# Nanobody design against a YgjP-like metallopeptidase domain

The target is a bacterial YgjP-like metallopeptidase domain-containing protein, and the sequence used here may be just one domain of it. Its binding site spans helices, short stretches of strand and several loops, including one near the N-terminus.

Target sequence: MRKSAPEWQPLEQAVTSDIFRAEVEAWARRLGVNPREIHIRPMKRKWASCSSRGRLTFSTDLLHQPAEFRREVIVHELLHLKLPNHGRLFKALLKAYLKQGS

Starting nanobody: ELQLVESGGGLVQAGGSLTVSCAASGFTFDLSIMGWSRQAPGKERELVAAIFLSGSTYYADTVKGRFTISRDNAKNTLYLQMNSLKPEDTAMYYCAKLPLDSLEKTVYWGQGTQVTVSG

Structure prediction before any mutation:
Amino acid sequence: MRKSAPEWQPLEQAVTSDIFRAEVEAWARRLGVNPREIHIRPMKRKWASCSSRGRLTFSTDLLHQPAEFRREVIVHELLHLKLPNHGRLFKALLKAYLKQGS
Amino acid sequence: ELQLVESGGGLVQAGGSLTVSCAASGFTFDLSIMGWSRQAPGKERELVAAIFLSGSTYYADTVKGRFTISRDNAKNTLYLQMNSLKPEDTAMYYCAKLPLDSLEKTVYWGQGTQVTVSG
Repeated sequence: MRKSAPEWQPLEQAVTSDIFRAEVEAWARRLGVNPREIHIRPMKRKWASCSSRGRLTFSTDLLHQPAEFRREVIVHELLHLKLPNHGRLFKALLKAYLKQGS
Repeated sequence: ELQLVESGGGLVQAGGSLTVSCAASGFTFDLSIMGWSRQAPGKERELVAAIFLSGSTYYADTVKGRFTISRDNAKNTLYLQMNSLKPEDTAMYYCAKLPLDSLEKTVYWGQGTQVTVSG
């Protein structure tokens, strides 16, 4: 049986959930948003999700991913607290914030 | 409907250069992390290069300094410029997509384009 092919190489050293939560909170301050809840739990098909009520859920697999990938997922999900759709404004703001934070 | 079509592979002499391209459709290209993987005969597929939304890039140590990944979001096209090619670079090269628009974990790739380095 053929397995899923090339993924990002796993990091040998993971960040803790406390460090990851701090990253999310730091970005929330930069974006001027206040997530209602932040959950870190196993997710099989997605890296993250955002409920309509402002609950953010992040996959525990992110703890093993490169910092740049984590940042892009975090900024993406936090931006949904302001903009639910991937319209022109969402794309422009996402790129602007990612450029600033790099 | 999601399609990744690689092209530009071929036979090239060691020390030479080649650019491979990937035409993408059926997804939001500028909200996807894009990359190139390769698989040589008898070897596992390896991630060669990736380009993030920020413009930051990743390169495997084996190609660093010789390969350059780039993207043209207006044309939905991903490029890999390969310089100073070596026989060990001979492989099938695959365009890879990791979607950030849907945040799915699935990596999608095309059918590949063969690069053969002689000498």

All structures and outcomes described here are computed, not measured. Each candidate is made from and compared with the parent sequence, the best design up to that point.

In the starting model, the binder's CDR3 runs alongside target residues M43 to A48 and reaches target H76 and H86. CDR2 sits around target E72, CDR1 reaches target K91 and K95, and the framework meets target A5, P6 and W8.

## CDR3 between the target's M43–W47 and H86 loops

The first candidate, K105R, scores about level with the parent sequence. Binder K105 lies against target R45, K46 and W47, forms a salt bridge with D61, and hydrogen-bonds to S59 and the backbone of M43. Its own backbone pairs with that of target R45. Arginine, also long and positively charged, reproduces all of this. With no gain, the mutation is not kept.

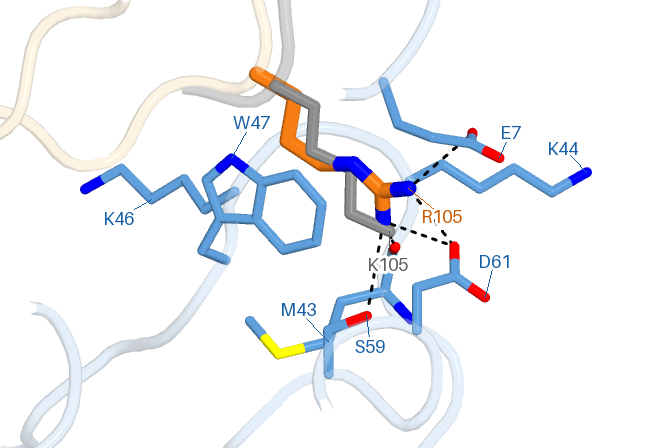
K105R, with the old side chain in gray, the new one in orange and target residues, including M43, W47, S59 and D61, in blue. The close-ups each come from a single predicted structure, whose polar contacts are dashed; the text counts only contacts that most of the models share.

D101K is expected to leave affinity about unchanged. Binder residue 101 hydrogen-bonds to target H86 through its backbone, which may explain why the charge can be reversed. Lysine keeps that bond and rests against H86, while binder Y108 and W109 pick up target R2 and S4, respectively. The extra contacts bring no advantage, and the parent sequence stands.

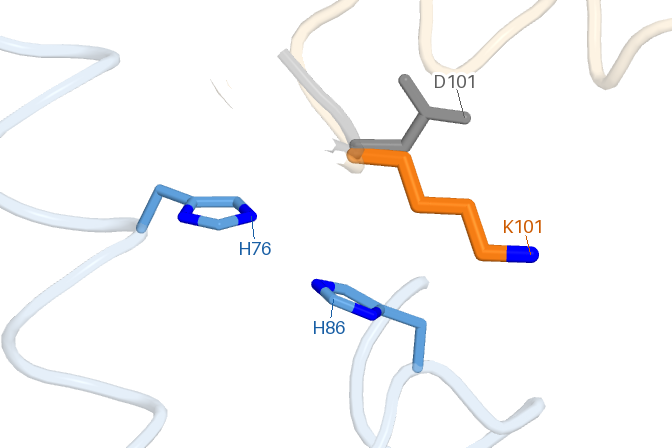
D101K beside target H76 and H86.

L103D+K105E comes out far behind in the prediction. In the parent sequence, binder L103 nestles among target A48, V73, H76 and E77 and pairs its backbone with W47. The candidate cannot be placed reliably, so its contacts are unknown. Repulsion is plausible at both positions, since the original pose would put D103 near target E77 and E105 near target D61, but their effects cannot be separated here.

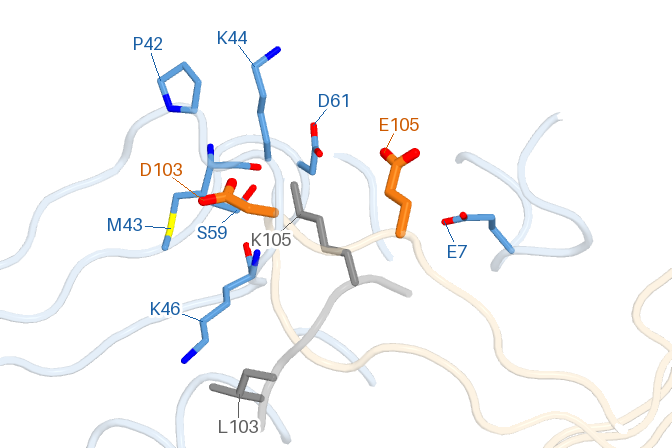
L103D+K105E laid onto the parent sequence's pose, with target residues including M43, K46, S59 and D61.

With S102N, the prediction is essentially unmoved. Serine and asparagine at this CDR3 position both only graze target K46, so the exchange probably matters little to the interface. Binder W109 gains a contact with target S4, but the mutation is not carried forward.

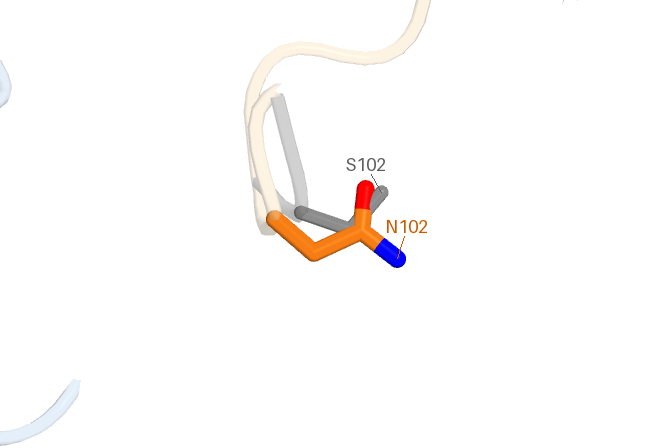
S102N, with no target residue close enough to be drawn.

K105N is expected to reduce affinity sharply, and the model settles on no dependable binding mode. Asparagine can donate hydrogen bonds, but it is neutral and much shorter than lysine. It probably cannot extend past target K46 and W47 to reach S59 and D61, which suggests that polarity alone is insufficient here.

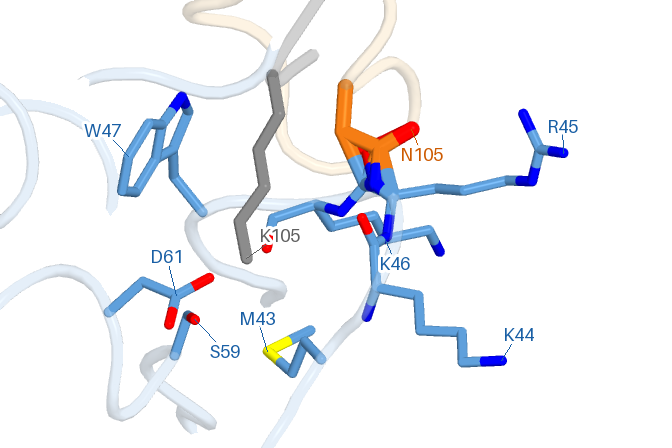
K105N among target M43 to W47, S59 and D61.

D101Q+K105F scores far below the parent sequence. Its placement is too uncertain to show what becomes of the bonds to target H86 and D61. Phenylalanine is the likelier cause: position 101 has already tolerated lysine, whereas an aromatic ring at 105 offers neither a charge for target D61 nor a hydrogen bond for S59. Neither mutation is tested alone.

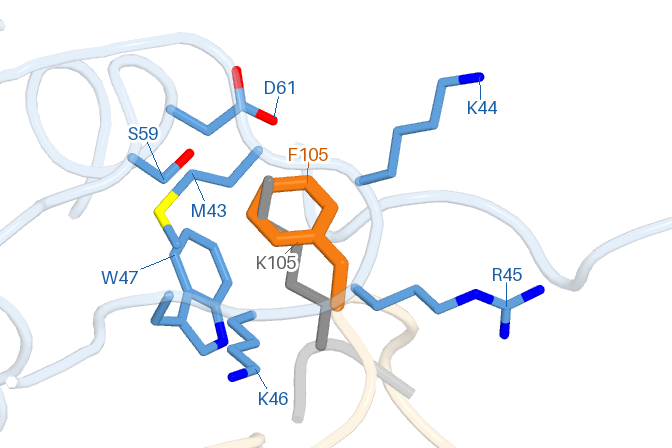
K105F, from D101Q+K105F, with target M43 to W47, S59 and D61.

## CDR2 and CDR3 along the target's helices

The F52D candidate is expected to be a much weaker binder. In CDR2 of the parent sequence, F52 lies across target E68, F69 and E72. Aspartate removes the ring that covers F69 and would put a negative charge beside the glutamates. Either effect could explain the result, although there is no trustworthy model of the new complex to check.

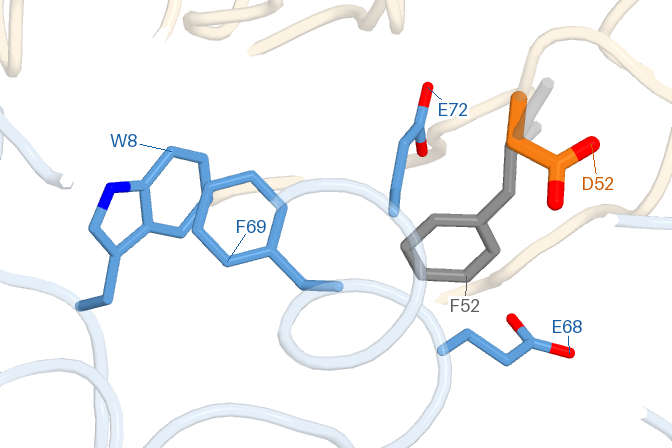
F52D facing target W8, E68, F69 and E72.

D101E+K105R comes out about even in the prediction. Binder E101 keeps the backbone bond to target H86, adds one to H76, and reaches K91 to form a salt bridge. Binder R105 retains the lysine's interactions and adds a salt bridge with target E7. These additions look favorable yet yield no net gain, so the starting nanobody remains the parent sequence.

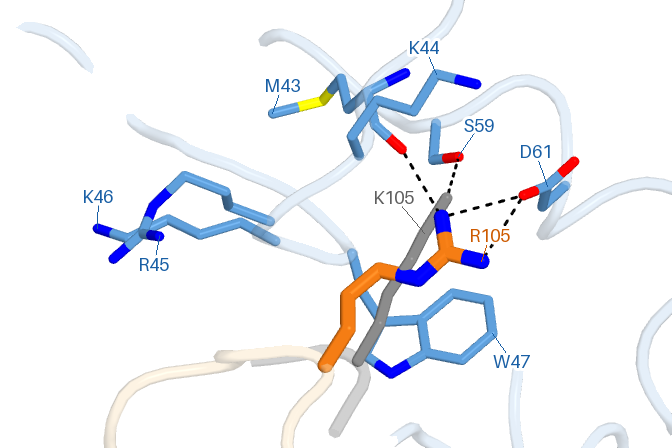
K105R, from D101E+K105R, with target M43 to W47, S59 and D61.

L53H scores below the parent sequence. Binder L53, in CDR2, touches target E72, L94 and L98, and its backbone hydrogen-bonds to E72. The more polar, rigid histidine is probably a poorer partner for the target's leucines, though the candidate's binding geometry is unresolved.

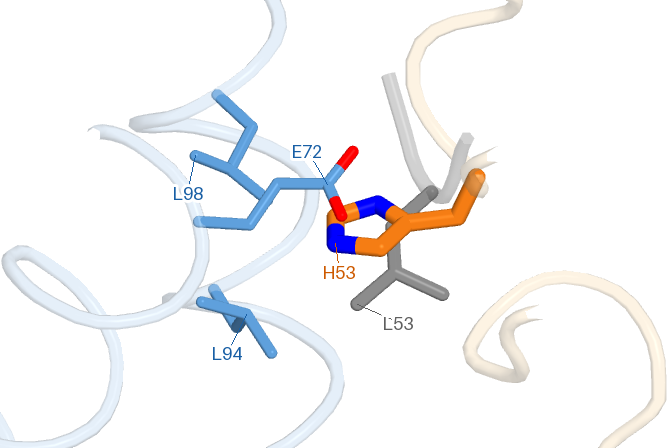
L53H near target E72, L94 and L98.

D101E+S102G comes out ahead in the prediction and becomes the parent sequence. In this model, binder residue 101 trades its backbone bond to target H86 for a salt bridge with K91, while binder G102 only brushes target K46 and H86. The same salt bridge brings no gain in D101E+K105R, so it may not be the whole explanation. Glycine could give CDR3 the freedom to position the glutamate with less strain, but the gain can be assigned only to the pair.

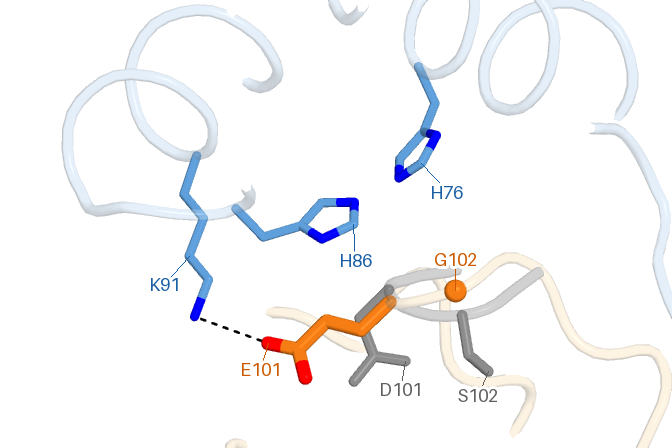
D101E+S102G with target H76, H86 and K91.

## CDR1 and the target's C-terminal helix

S32I is expected to enhance affinity, and it joins D101E+S102G in the parent sequence. Neither serine nor isoleucine at this CDR1 position makes a lasting contact with the target. The changes appear next door, where binder D30 now rests on target K91 and binder L31 on target L94. The bulkier, hydrophobic side chain may settle CDR1 from within the nanobody and so present its neighbors to the helix.

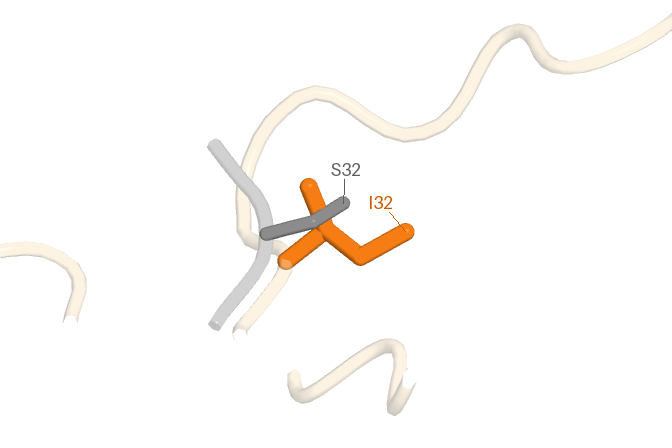
S32I, with no target residue near enough to be shown.

The L31Y candidate is expected to be a weaker binder than this parent sequence. Tyrosine keeps the leucine's contacts with target K91 and L94, and also touches and hydrogen-bonds to H76. The surroundings shift, however. Binder D30 loses its packing against target K91, and binder L53 moves its packing from target E72 toward L94 and K95. Binder E101 now leans on target H86 but lacks the backbone bond to it seen in the current parent sequence. The larger ring may gain its hydrogen bond at the expense of neighboring loops.

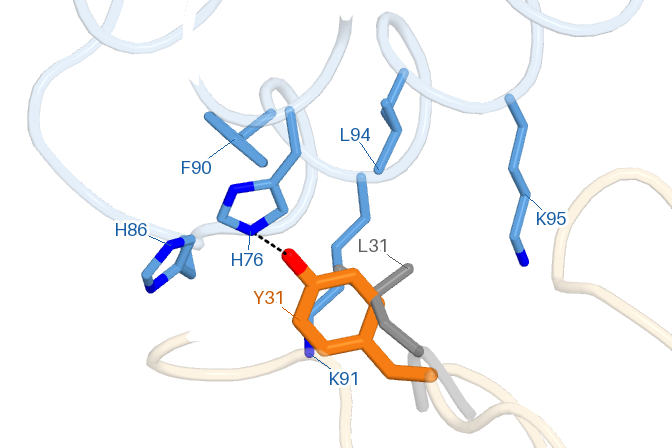
L31Y among target H76, H86, F90, K91, L94 and K95.

## CDR1 and CDR3 across the site

I32Y+K105P falls far behind the parent sequence in the prediction, with no reliable arrangement of the complex. Proline at binder position 105 cannot supply lysine's bonds to target S59 and D61, and its ring and missing amide hydrogen could disturb the backbone pairing with target R45. That fits the earlier losses at 105. Binder I32 has no steady target partner, but tyrosine there could add to the loss by reshaping CDR1.

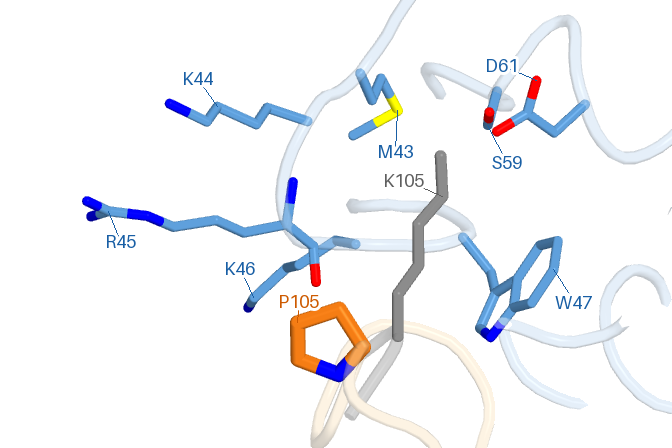
K105P, from I32Y+K105P laid onto the parent sequence's pose, with target M43 to W47, S59 and D61.

E101P+K105R is expected to reduce affinity greatly. Binder P101 keeps the backbone bond to target H86 but gives up the packing and salt bridge with K91. Binder R105 preserves the lysine's network, and both it and V107 gain contact with target E7. Elsewhere, binder I33 leaves target W8 and binder L98 leaves target W47. Because K105R is neutral in the starting nanobody, proline is the likelier cause, perhaps by stiffening CDR3 as well as removing the charge.

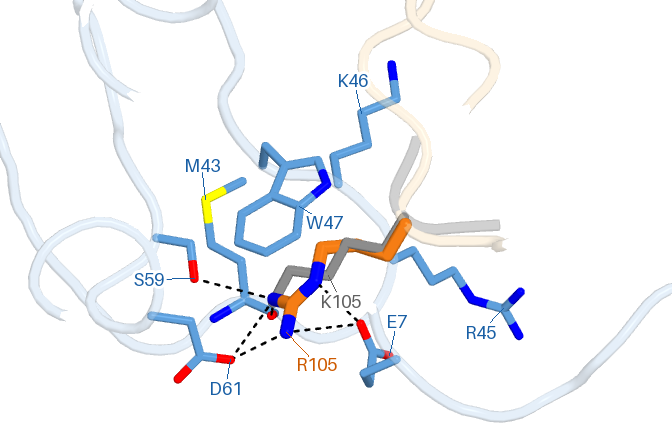
K105R, from E101P+K105R, with target residues including E7, W47, S59 and D61.

L98I+E101N scores below the parent sequence. Binder L98, in CDR3, spans target W8, W47 and F69, whereas isoleucine, which branches closer to the backbone, touches only W8. Binder N101 retains the backbone bond to target H86 but no longer engages K91, and binder I33 loses target W8. Reduced hydrophobic packing and the missing salt bridge could each contribute.

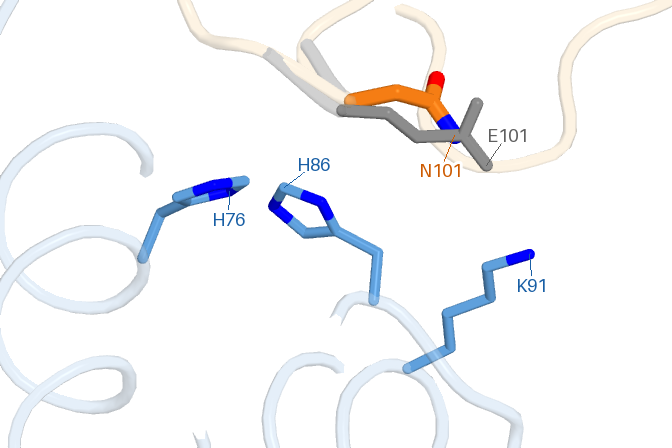
E101N, from L98I+E101N, beside target H76, H86 and K91.

L103E is expected to give a far weaker binder. The backbone pairing with target W47 survives, and the glutamate hydrogen-bonds to target H76 and H80. However, the leucine's contacts with target A48 and V73 disappear, and the new carboxylate sits close to that of target E77. Lost packing and charge repulsion appear to outweigh the added bonds, in keeping with L103D+K105E.

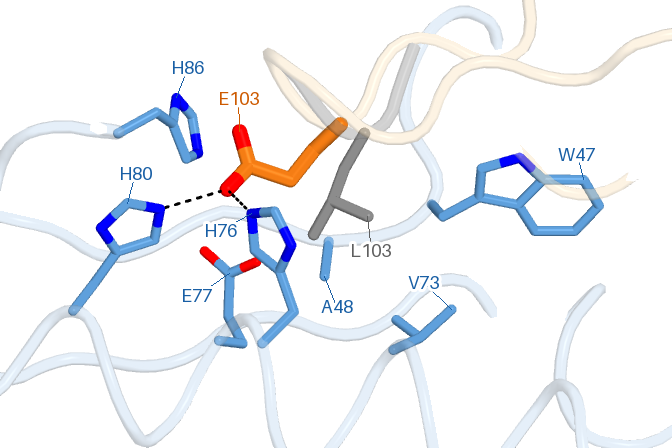
L103E among target W47, A48, V73, H76, E77, H80 and H86.

## The interface as a whole

The best design carries S32I+D101E+S102G. It scores far above the starting nanobody, and its interface is predicted with moderate confidence.

Final sequence: ELQLVESGGGLVQAGGSLTVSCAASGFTFDLIIMGWSRQAPGKERELVAAIFLSGSTYYADTVKGRFTISRDNAKNTLYLQMNSLKPEDTAMYYCAKLPLEGLEKTVYWGQGTQVTVSG

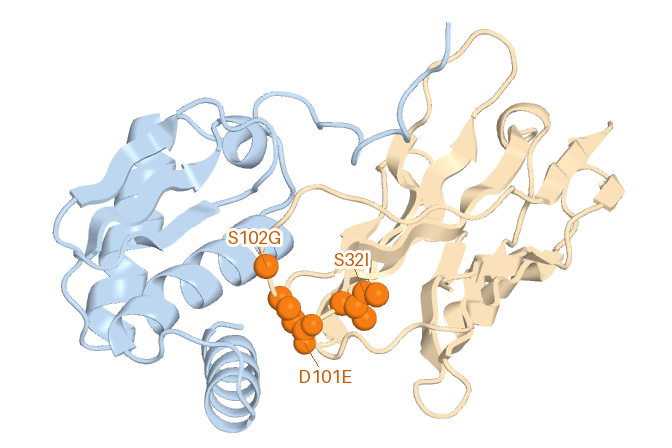
The final complex, with the target in pale blue, the binder in pale orange and the side chains changed by S32I+D101E+S102G as orange spheres.

The predictions favor a CDR3 whose backbone pairs with target R45 and W47, anchored at binder positions 103 and 105. Position 105 suits a long, positive side chain directed at target S59 and D61. Lysine and arginine perform alike in the starting nanobody, while every candidate with another residue there falls far behind. Position 103 suits leucine against target A48 and V73, and acids are disfavored so near target E77.

Around these anchors, the models prefer hydrophobic coverage: binder F52 over target F69, binder L53 toward the target's C-terminal leucines, and probably binder L98 among target W8, W47 and F69. Aspartate at binder position 52, histidine at 53 and tyrosine at 31 are best avoided.

The predicted gains lie beside the anchors: glutamate at binder position 101, facing target K91, together with glycine at 102, and isoleucine at 32, which seems to act indirectly. Position 101 tolerates either charge in the starting nanobody, although proline there is suspect. Across the site, the predictions favor preserving the existing packing over adding hydrogen bonds or salt bridges at its expense.